# A nanobody against a PIN domain from Algoriphagus

A phenylalanine on one strand of the target, a PIN domain-containing protein from Algoriphagus, offers its ring to an approaching binder. Around it lie other hydrophobic side chains and loops bearing lysines and an aspartate. The binder is a nanobody, numbered sequentially along its chain rather than by an antibody convention. Every structure and effect on binding described here comes from computation, not measurement.

Target sequence: MVKIFLDTNVVIDLLGKRQPFFEDAKKFLILAQNGLARLFIAECSLGNLFYLAFEVYKIPQLEFSMHEFISICEIASSGKKVISQSLNSEFKDKEDGLQYYTALDNKMDFLITRDKKDFKYGYGKMPVLSPVEFFA

Starting nanobody: QVQLVESGGGLVQPGGSLRLSCAASGFTFSDYAMNWYRQVPGQGLEWVTSIFDDILIFYADSVKGRFTVSRDNPKSTVSLQMNSLKPEDTGVYYCMAKNQYDPDDEHWGQGTQVTVSS

Backbone model:
Amino acid sequence: MVKIFLDTNVVIDLLGKRQPFFEDAKKFLILAQNGLARLFIAECSLGNLFYLAFEVYKIPQLEFSMHEFISICEIASSGKKVISQSLNSEFKDKEDGLQYYTALDNKMDFLITRDKKDFKYGYGKMPVLSPVEFFA
Amino acid sequence: QVQLVESGGGLVQPGGSLRLSCAASGFTFSDYAMNWYRQVPGQGLEWVTSIFDDILIFYADSVKGRFTVSRDNPKSTVSLQMNSLKPEDTGVYYCMAKNQYDPDDEHWGQGTQVTVSS
Repeated sequence: MVKIFLDTNVVIDLLGKRQPFFEDAKKFLILAQNGLARLFIAECSLGNLFYLAFEVYKIPQLEFSMHEFISICEIASSGKKVISQSLNSEFKDKEDGLQYYTALDNKMDFLITRDKKDFKYGYGKMPVLSPVEFFA
Repeated sequence: QVQLVESGGGLVQPGGSLRLSCAASGFTFSDYAMNWYRQVPGQGLEWVTSIFDDILIFYADSVKGRFTVSRDNPKSTVSLQMNSLKPEDTGVYYCMAKNQYDPDDEHWGQGTQVTVSS
């Protein structure tokens, strides 16, 4: 089963139903619900996700949406190795580096982001795609 | 014991076509996602395409509409039809099998050279 890692912004698109991005982002939920894919987010990104969703965007009914999302999505663990990989990398945003190396170390088939340019500093063999590219 | 053997590479003019093949042995082929990567000399590997089954097929943006991947599970083969070839498609093409149930279980072929030049 294909293993798909979602960056934090794609998850916010799902939780906040942010148009137009929600339309492609929701297709990942459909794949997972149909048993065609496994969806992942980084454990090390959860603090940032909660801050953005609850405090910055103040997404309505978020407790319900988060419970639904977590029932479908799996959590990818990070450790000291991932921290060192991000800090030693050319990633401008070290949080993006944390996500990338978490996905790489957990052997994800794809990392999904709307902002591929932010992930161009990764040197692994894992493809980085936008939601549009993934479903095109 | 486990083997992936690519074939079908060669020299072709821009706009031409090639068909690559990868013959697999030593594992349960249907349990694996099949992948093509390419390497330009002096650069890292570039992902080209992945095929999980006859429905879940993915392409790098640079090859969409020009390349078609297919698999034949009974024959344990994966093929890559490359049309409208460009000089930037030049490289060593590697077949890679990744176990869909054990992410640490992956195997690489030796590669086949594709050269697109006048």

That phenylalanine is the target's Phe110, and the nanobody meets it with Trp47 from the framework and Phe52 and Phe58 from CDR2. CDR3 supplies three salt bridges: Lys98 to target Asp109, Asp104 to target Lys107, and Glu106 to target Lys125. Each mutant is made from, and compared with, the parent sequence, meaning the best design so far.

## CDR3 and the loop around the target's Asp109

Changing lysine 98 to proline is predicted to impair binding severely. Besides its salt bridge, Lys98 makes a hydrogen bond to the backbone of target Lys107. Proline has neither the charge nor the reach for these contacts, and the mutant cannot be placed reliably on the target.

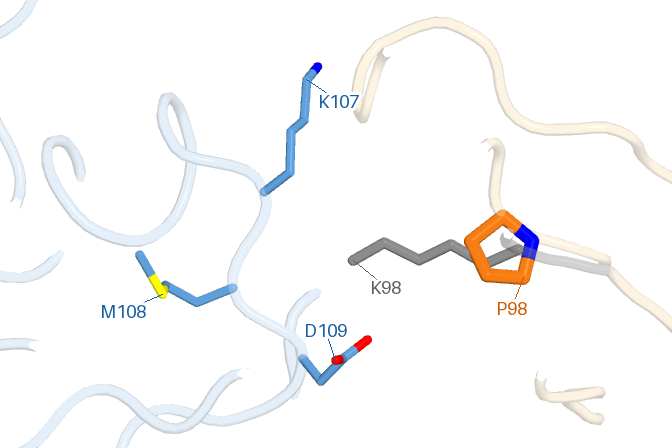
Lysine 98 to proline, overlaid on the parent's pose near target Lys107 and Asp109, with the old side chain gray, the new one orange and target residues blue. These views use one predicted model apiece and draw its polar contacts as dashes; only those that persist from model to model count as bonds in the text.

Lysine 98 to histidine is also predicted to impair binding, though less drastically. Histidine can donate a hydrogen bond, but it is shorter and mostly uncharged at neutral pH, so it probably makes a poor partner for target Asp109. The binding position is again uncertain.

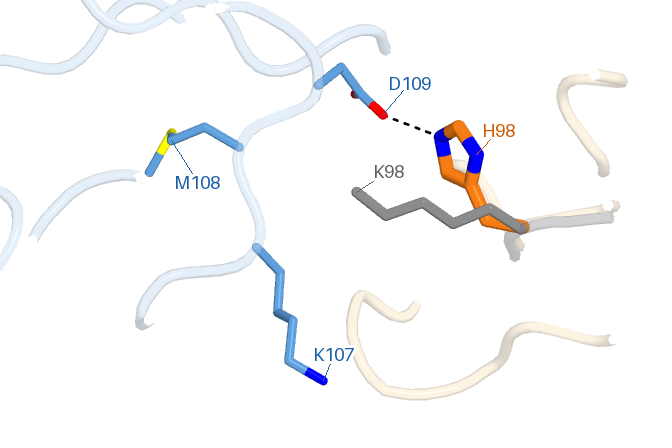
Lysine 98 to histidine, beside target Lys107, Met108 and Asp109.

Combining lysine 98 to threonine with glutamine 100 to serine is predicted to impair binding greatly. In the parent sequence, Gln100 hydrogen-bonds to the backbone of target Met1. Both replacements are polar but short, and may fall short of their partners. No dependable complex emerges.

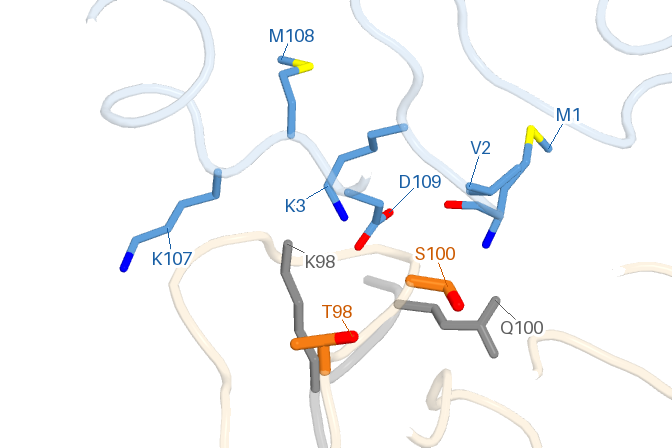
Lysine 98 to threonine and glutamine 100 to serine, near target Met1, Lys107 and Asp109.

For phenylalanine 52 to arginine together with lysine 98 to asparagine, the prediction is sharply impaired binding. Phe52 normally rests against target Val2, Asp109 and Phe110. Arginine brings a charge into that largely hydrophobic spot, while asparagine gives up the salt bridge, and either could explain the unresolved pose. All four replacements of Lys98 lack its long, positively charged side chain.

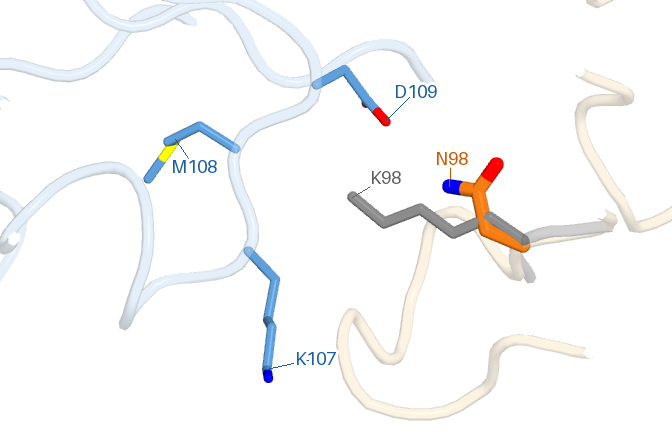
Lysine 98 to asparagine, overlaid on the parent's pose beside target Lys107 and Asp109.

## The CDR2 face and its polar border

The mutant carrying serine 50 to tyrosine and phenylalanine 52 to threonine is predicted to impair binding markedly. Ser50 only grazes target Phe110. A ring there may crowd the interface, while threonine covers far less surface than Phe52. With no trustworthy pose, these possibilities cannot be separated.

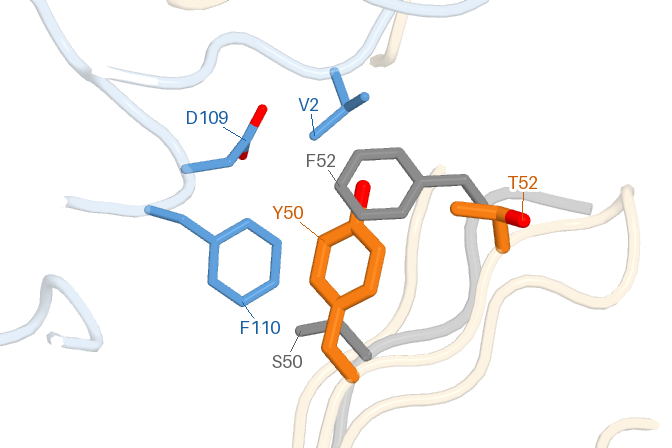
Serine 50 to tyrosine and phenylalanine 52 to threonine, facing target Val2, Asp109 and Phe110.

Pairing lysine 98 to histidine with glutamate 106 to glutamine is predicted to impair binding severely. Glutamine keeps the shape of Glu106 but lacks the charge that attracts target Lys125. The pose is uncertain, but the setback exceeds that of His98 alone, suggesting that this second salt bridge contributes too.

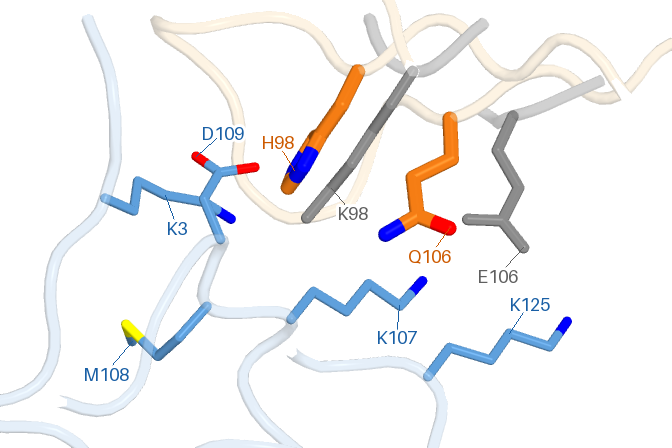
Lysine 98 to histidine and glutamate 106 to glutamine, with target Lys107, Asp109 and Lys125.

Phenylalanine 52 to leucine, made alongside proline 103 to tyrosine, is predicted to impair binding heavily. Leucine is hydrophobic but has no flat ring to lay against target Phe110. Tyrosine replaces a compact residue lying against target Lys107 with a bulky one. Either edit might account for the lack of a well-defined complex.

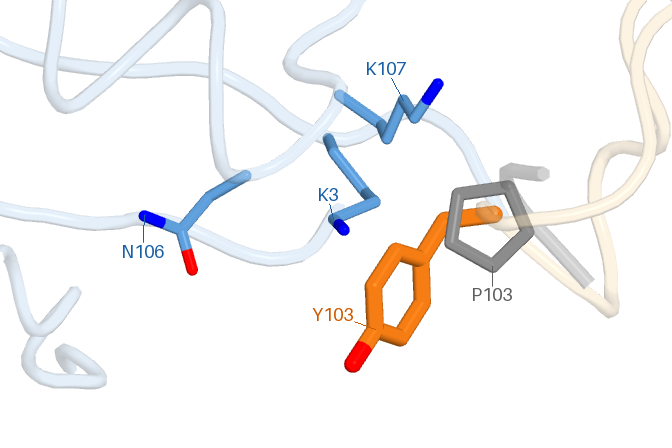
Proline 103 to tyrosine, near target Lys3, Asn106 and Lys107.

Binding is likewise predicted to be greatly impaired when phenylalanine 52 to leucine accompanies phenylalanine 58 to methionine. Phe58 spans target Phe110 and Phe134, so this mutant removes two rings from the same patch, and its placement becomes doubtful. Hydrophobicity alone seems insufficient, and shape probably matters as well.

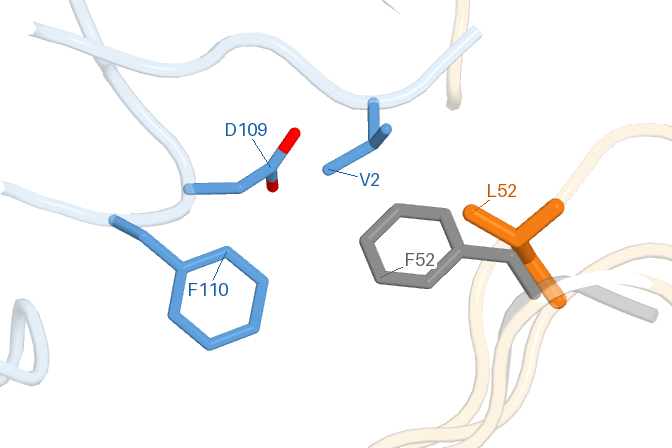
Phenylalanine 52 to leucine, overlaid on the parent's pose against target Val2, Asp109 and Phe110.

Together, phenylalanine 52 to threonine and glutamate 106 to glutamine are predicted to impair binding strongly. One shrinks the surface offered to target Val2 and Phe110, and the other neutralizes the partner of target Lys125. The nanobody finds no convincing position, and neither edit can be singled out.

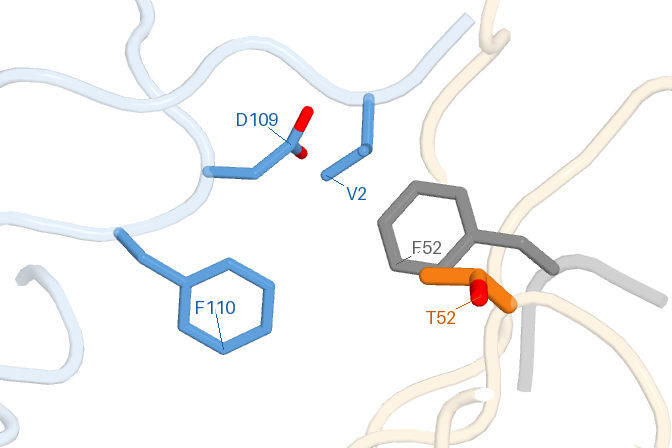
Phenylalanine 52 to threonine, opposite target Val2, Asp109 and Phe110.

On its own, phenylalanine 52 to tyrosine is predicted to impair binding, by a plain but smaller margin. The ring still meets target Val2 and Phe110, but its contact with Asp109 disappears, as does the hydrogen bond from nanobody Gln100 to target Met1. The added hydroxyl may shift a closely fitted ring enough to disturb its neighbours.

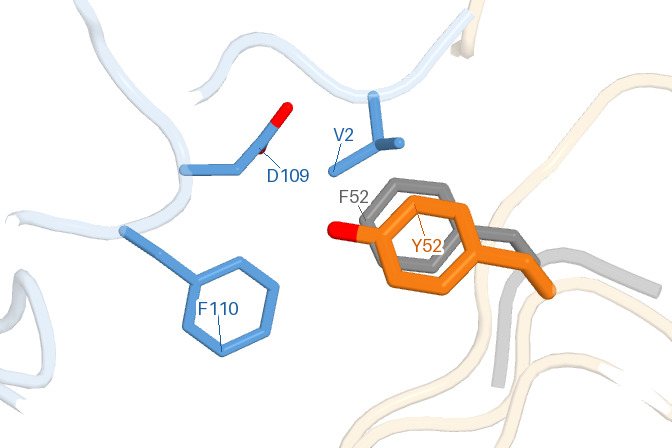
Phenylalanine 52 to tyrosine, among target Val2, Asp109 and Phe110.

Isoleucine 55 to glutamate plus glutamine 100 to asparagine is predicted to impair binding considerably. Ile55 has no consistent contact with the target, so contacts say little about that edit. Asparagine keeps the amide of Gln100 on a shorter arm that may miss the backbone of target Met1, although the modelled complex is too uncertain to show this.

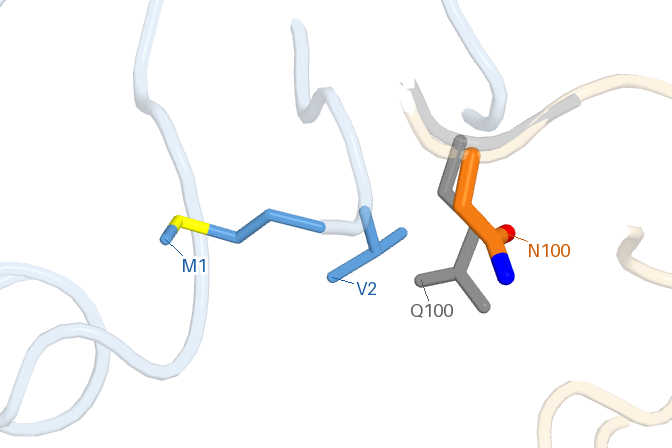
Glutamine 100 to asparagine, near target Met1 and Val2.

## The surfaces near the target's Phe134 and Lys107

With phenylalanine 58 to leucine and aspartate 104 to proline, binding is predicted to be severely impaired. Leucine offers less surface to target Phe110 and Phe134. Proline removes the salt bridge to target Lys107 and constrains the CDR3 backbone. No reliable arrangement of the two proteins is found.

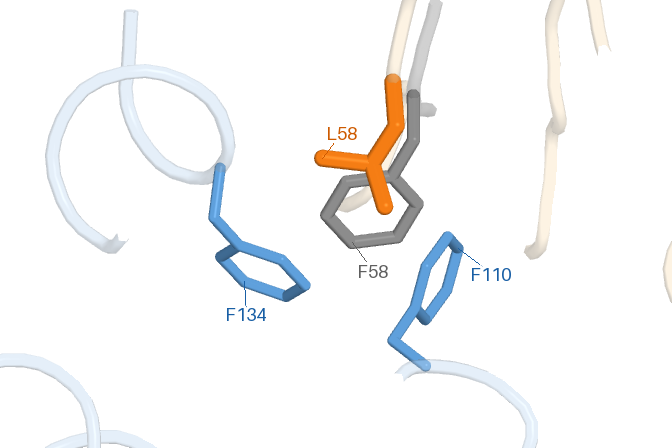
Phenylalanine 58 to leucine, facing target Phe110 and Phe134.

Phenylalanine 58 to leucine with proline 103 to serine is predicted to improve binding. Leu58 keeps both aromatic partners. Ser103 still lies against target Lys107 and adds a hydrogen bond to target Lys3, which proline's side chain cannot make. Nanobody Leu56 also comes into contact with target Val2 and Phe134.

The new bond is a plausible contributor, but the gain belongs to the pair of edits. Since leucine is tolerated at 58 here, Pro104 becomes the likelier cause of the preceding setback. This mutant, with Leu58 and Ser103, becomes the parent sequence.

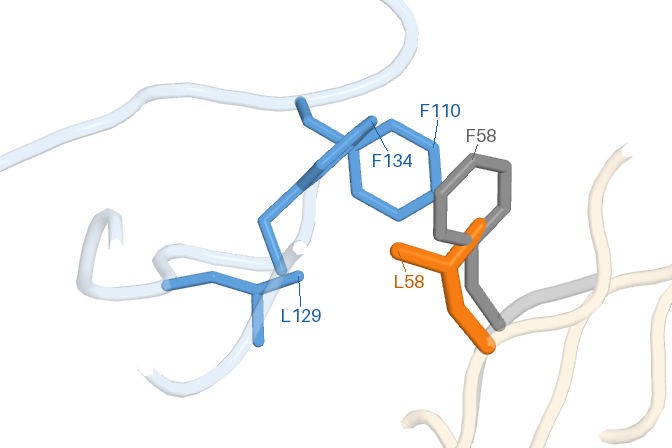
Phenylalanine 58 to leucine, with target Phe110, Leu129 and Phe134.

Introducing phenylalanine 52 to tryptophan and leucine 56 to isoleucine is predicted to impair binding sharply, and both edits are dropped. Tryptophan may be too large for the space beside target Val2 and Phe110, while isoleucine, branching nearer the backbone, may fit differently against target Val2 and Phe134. The pose is too doubtful to decide between them.

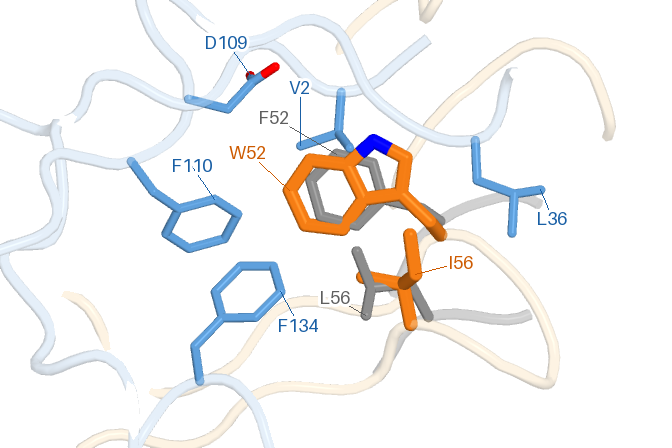
Phenylalanine 52 to tryptophan and leucine 56 to isoleucine, near target Val2, Phe110 and Phe134.

The single edit leucine 56 to methionine is predicted to improve binding. Where leucine touched target Val2 and Phe134, methionine touches Leu31 and Phe134. Its longer, unbranched chain apparently reaches further into this hydrophobic patch. The gain comes even though nanobody Trp108 loses contact with target Lys125. Met56 joins Leu58 and Ser103 in the parent sequence.

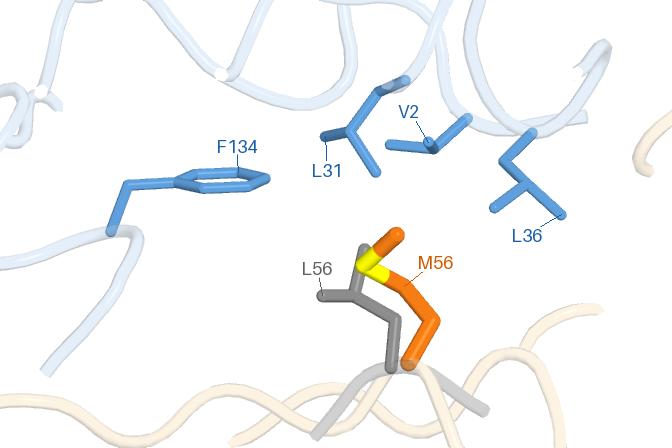
Leucine 56 to methionine, among target Val2, Leu31, Leu36 and Phe134.

Serine 103 to tyrosine, coupled with aspartate 104 to asparagine, is predicted to impair binding greatly. The first edit swaps the small hydrogen-bonding partner of target Lys3 for a large ring, and the second removes the charge that pairs with target Lys107. Both are plausible reasons why the mutant has no settled position.

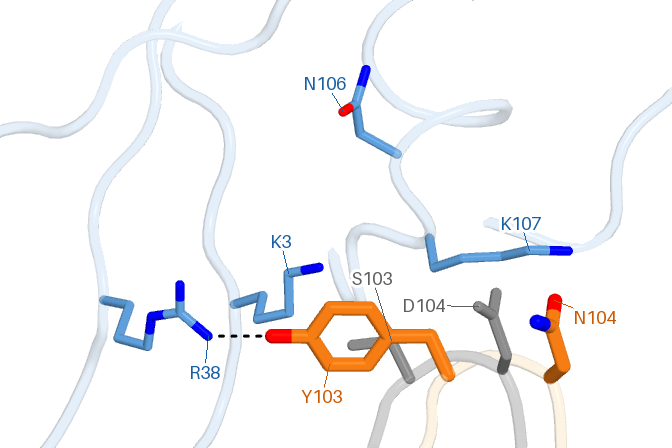
Serine 103 to tyrosine and aspartate 104 to asparagine, near target Lys3 and Lys107.

A large impairment of binding is also predicted for serine 103 to lysine alone, and the parent sequence stands. This edit puts a long, positive side chain beside target Lys3 and Lys107, and the pose becomes unreliable. Repulsion is a likely cause. Bulk may matter too, since both mutants containing Tyr103 also fare poorly.

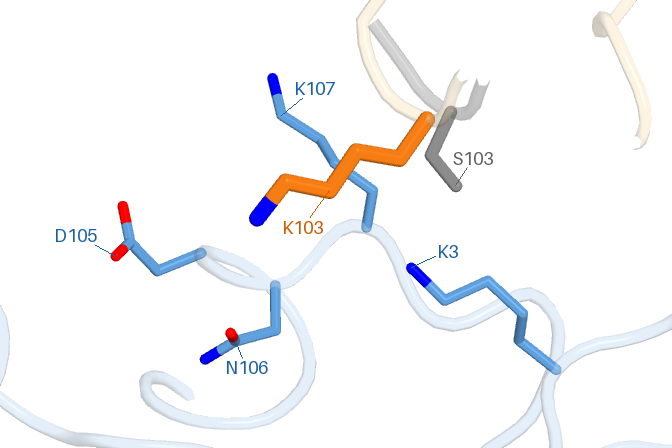
Serine 103 to lysine, overlaid on the parent's pose near target Lys3, Asp105 and Lys107.

Leucine 58 to phenylalanine together with tyrosine 101 to glutamate is predicted to improve binding. The restored ring meets target Phe110 and Phe134, as leucine did, while nanobody Met56 loses its contact with Phe134. Tyr101 had no lasting target contact, and Glu101 only brushes target Met1. A fuller aromatic fit or an added negative charge could help, but the contacts do not settle the cause. Both edits are kept.

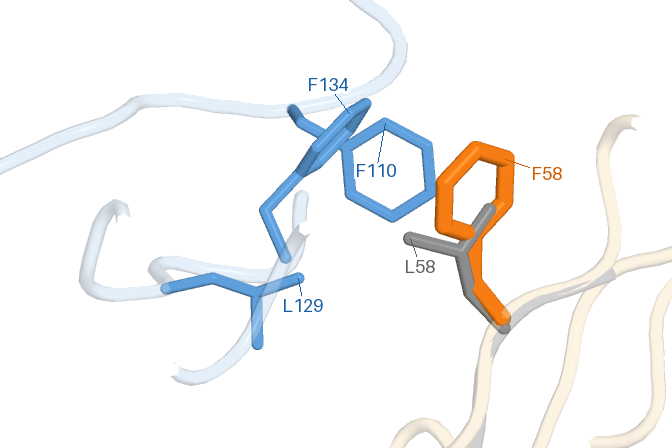
Leucine 58 to phenylalanine, beside target Phe110, Leu129 and Phe134.

## The interface as a whole

This last mutant is the best design overall, and it is predicted to bind far better than the starting nanobody. It differs by three edits: leucine 56 to methionine, tyrosine 101 to glutamate and proline 103 to serine. In its confidently modelled interface, Met56 lies against target Val2 and Leu31, and Trp108 again touches target Lys125.

Final nanobody: QVQLVESGGGLVQPGGSLRLSCAASGFTFSDYAMNWYRQVPGQGLEWVTSIFDDIMIFYADSVKGRFTVSRDNPKSTVSLQMNSLKPEDTGVYYCMAKNQEDSDDEHWGQGTQVTVSS

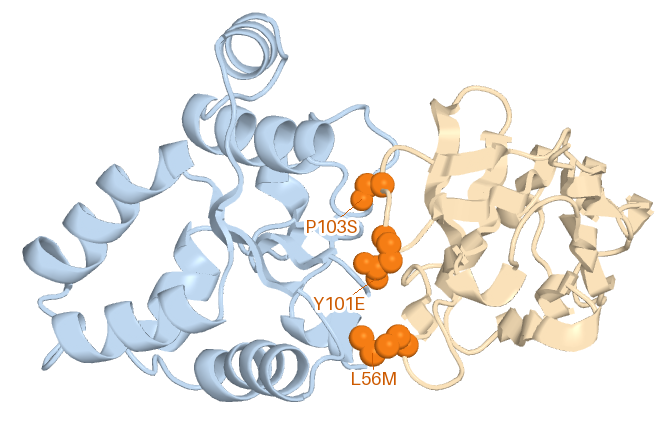
The whole final complex, with the target pale blue, the nanobody pale orange and side chains that differ from the start as orange spheres.

The predictions favor a hydrophobic centre with a border of matched charges. Around target Phe110, the nanobody keeps Trp47, Phe52 and Phe58. Position 52 appears exacting, as even tyrosine does less well, whereas 58 can accept leucine. At 56, flexible methionine is preferred to leucine. Framework Tyr37 and Lys64 hydrogen-bond to the backbone of target Lys125 and Glu133 respectively, but like Trp47 they remain untested.

In CDR3, the predictions favor long, positive Lys98 opposite target Asp109 and a small residue such as serine at 103, beside target Lys3. They also support keeping acidic Asp104 and Glu106 opposite target Lys107 and Lys125, and Gln100 within reach of target Met1, although these three are changed only in combination with other edits. Glu101 is part of the best design, with no separate evidence of its value. The changes to avoid, on these predictions, are replacing Phe52 or Lys98, neutralizing the salt bridges, and putting bulk or positive charge at 103.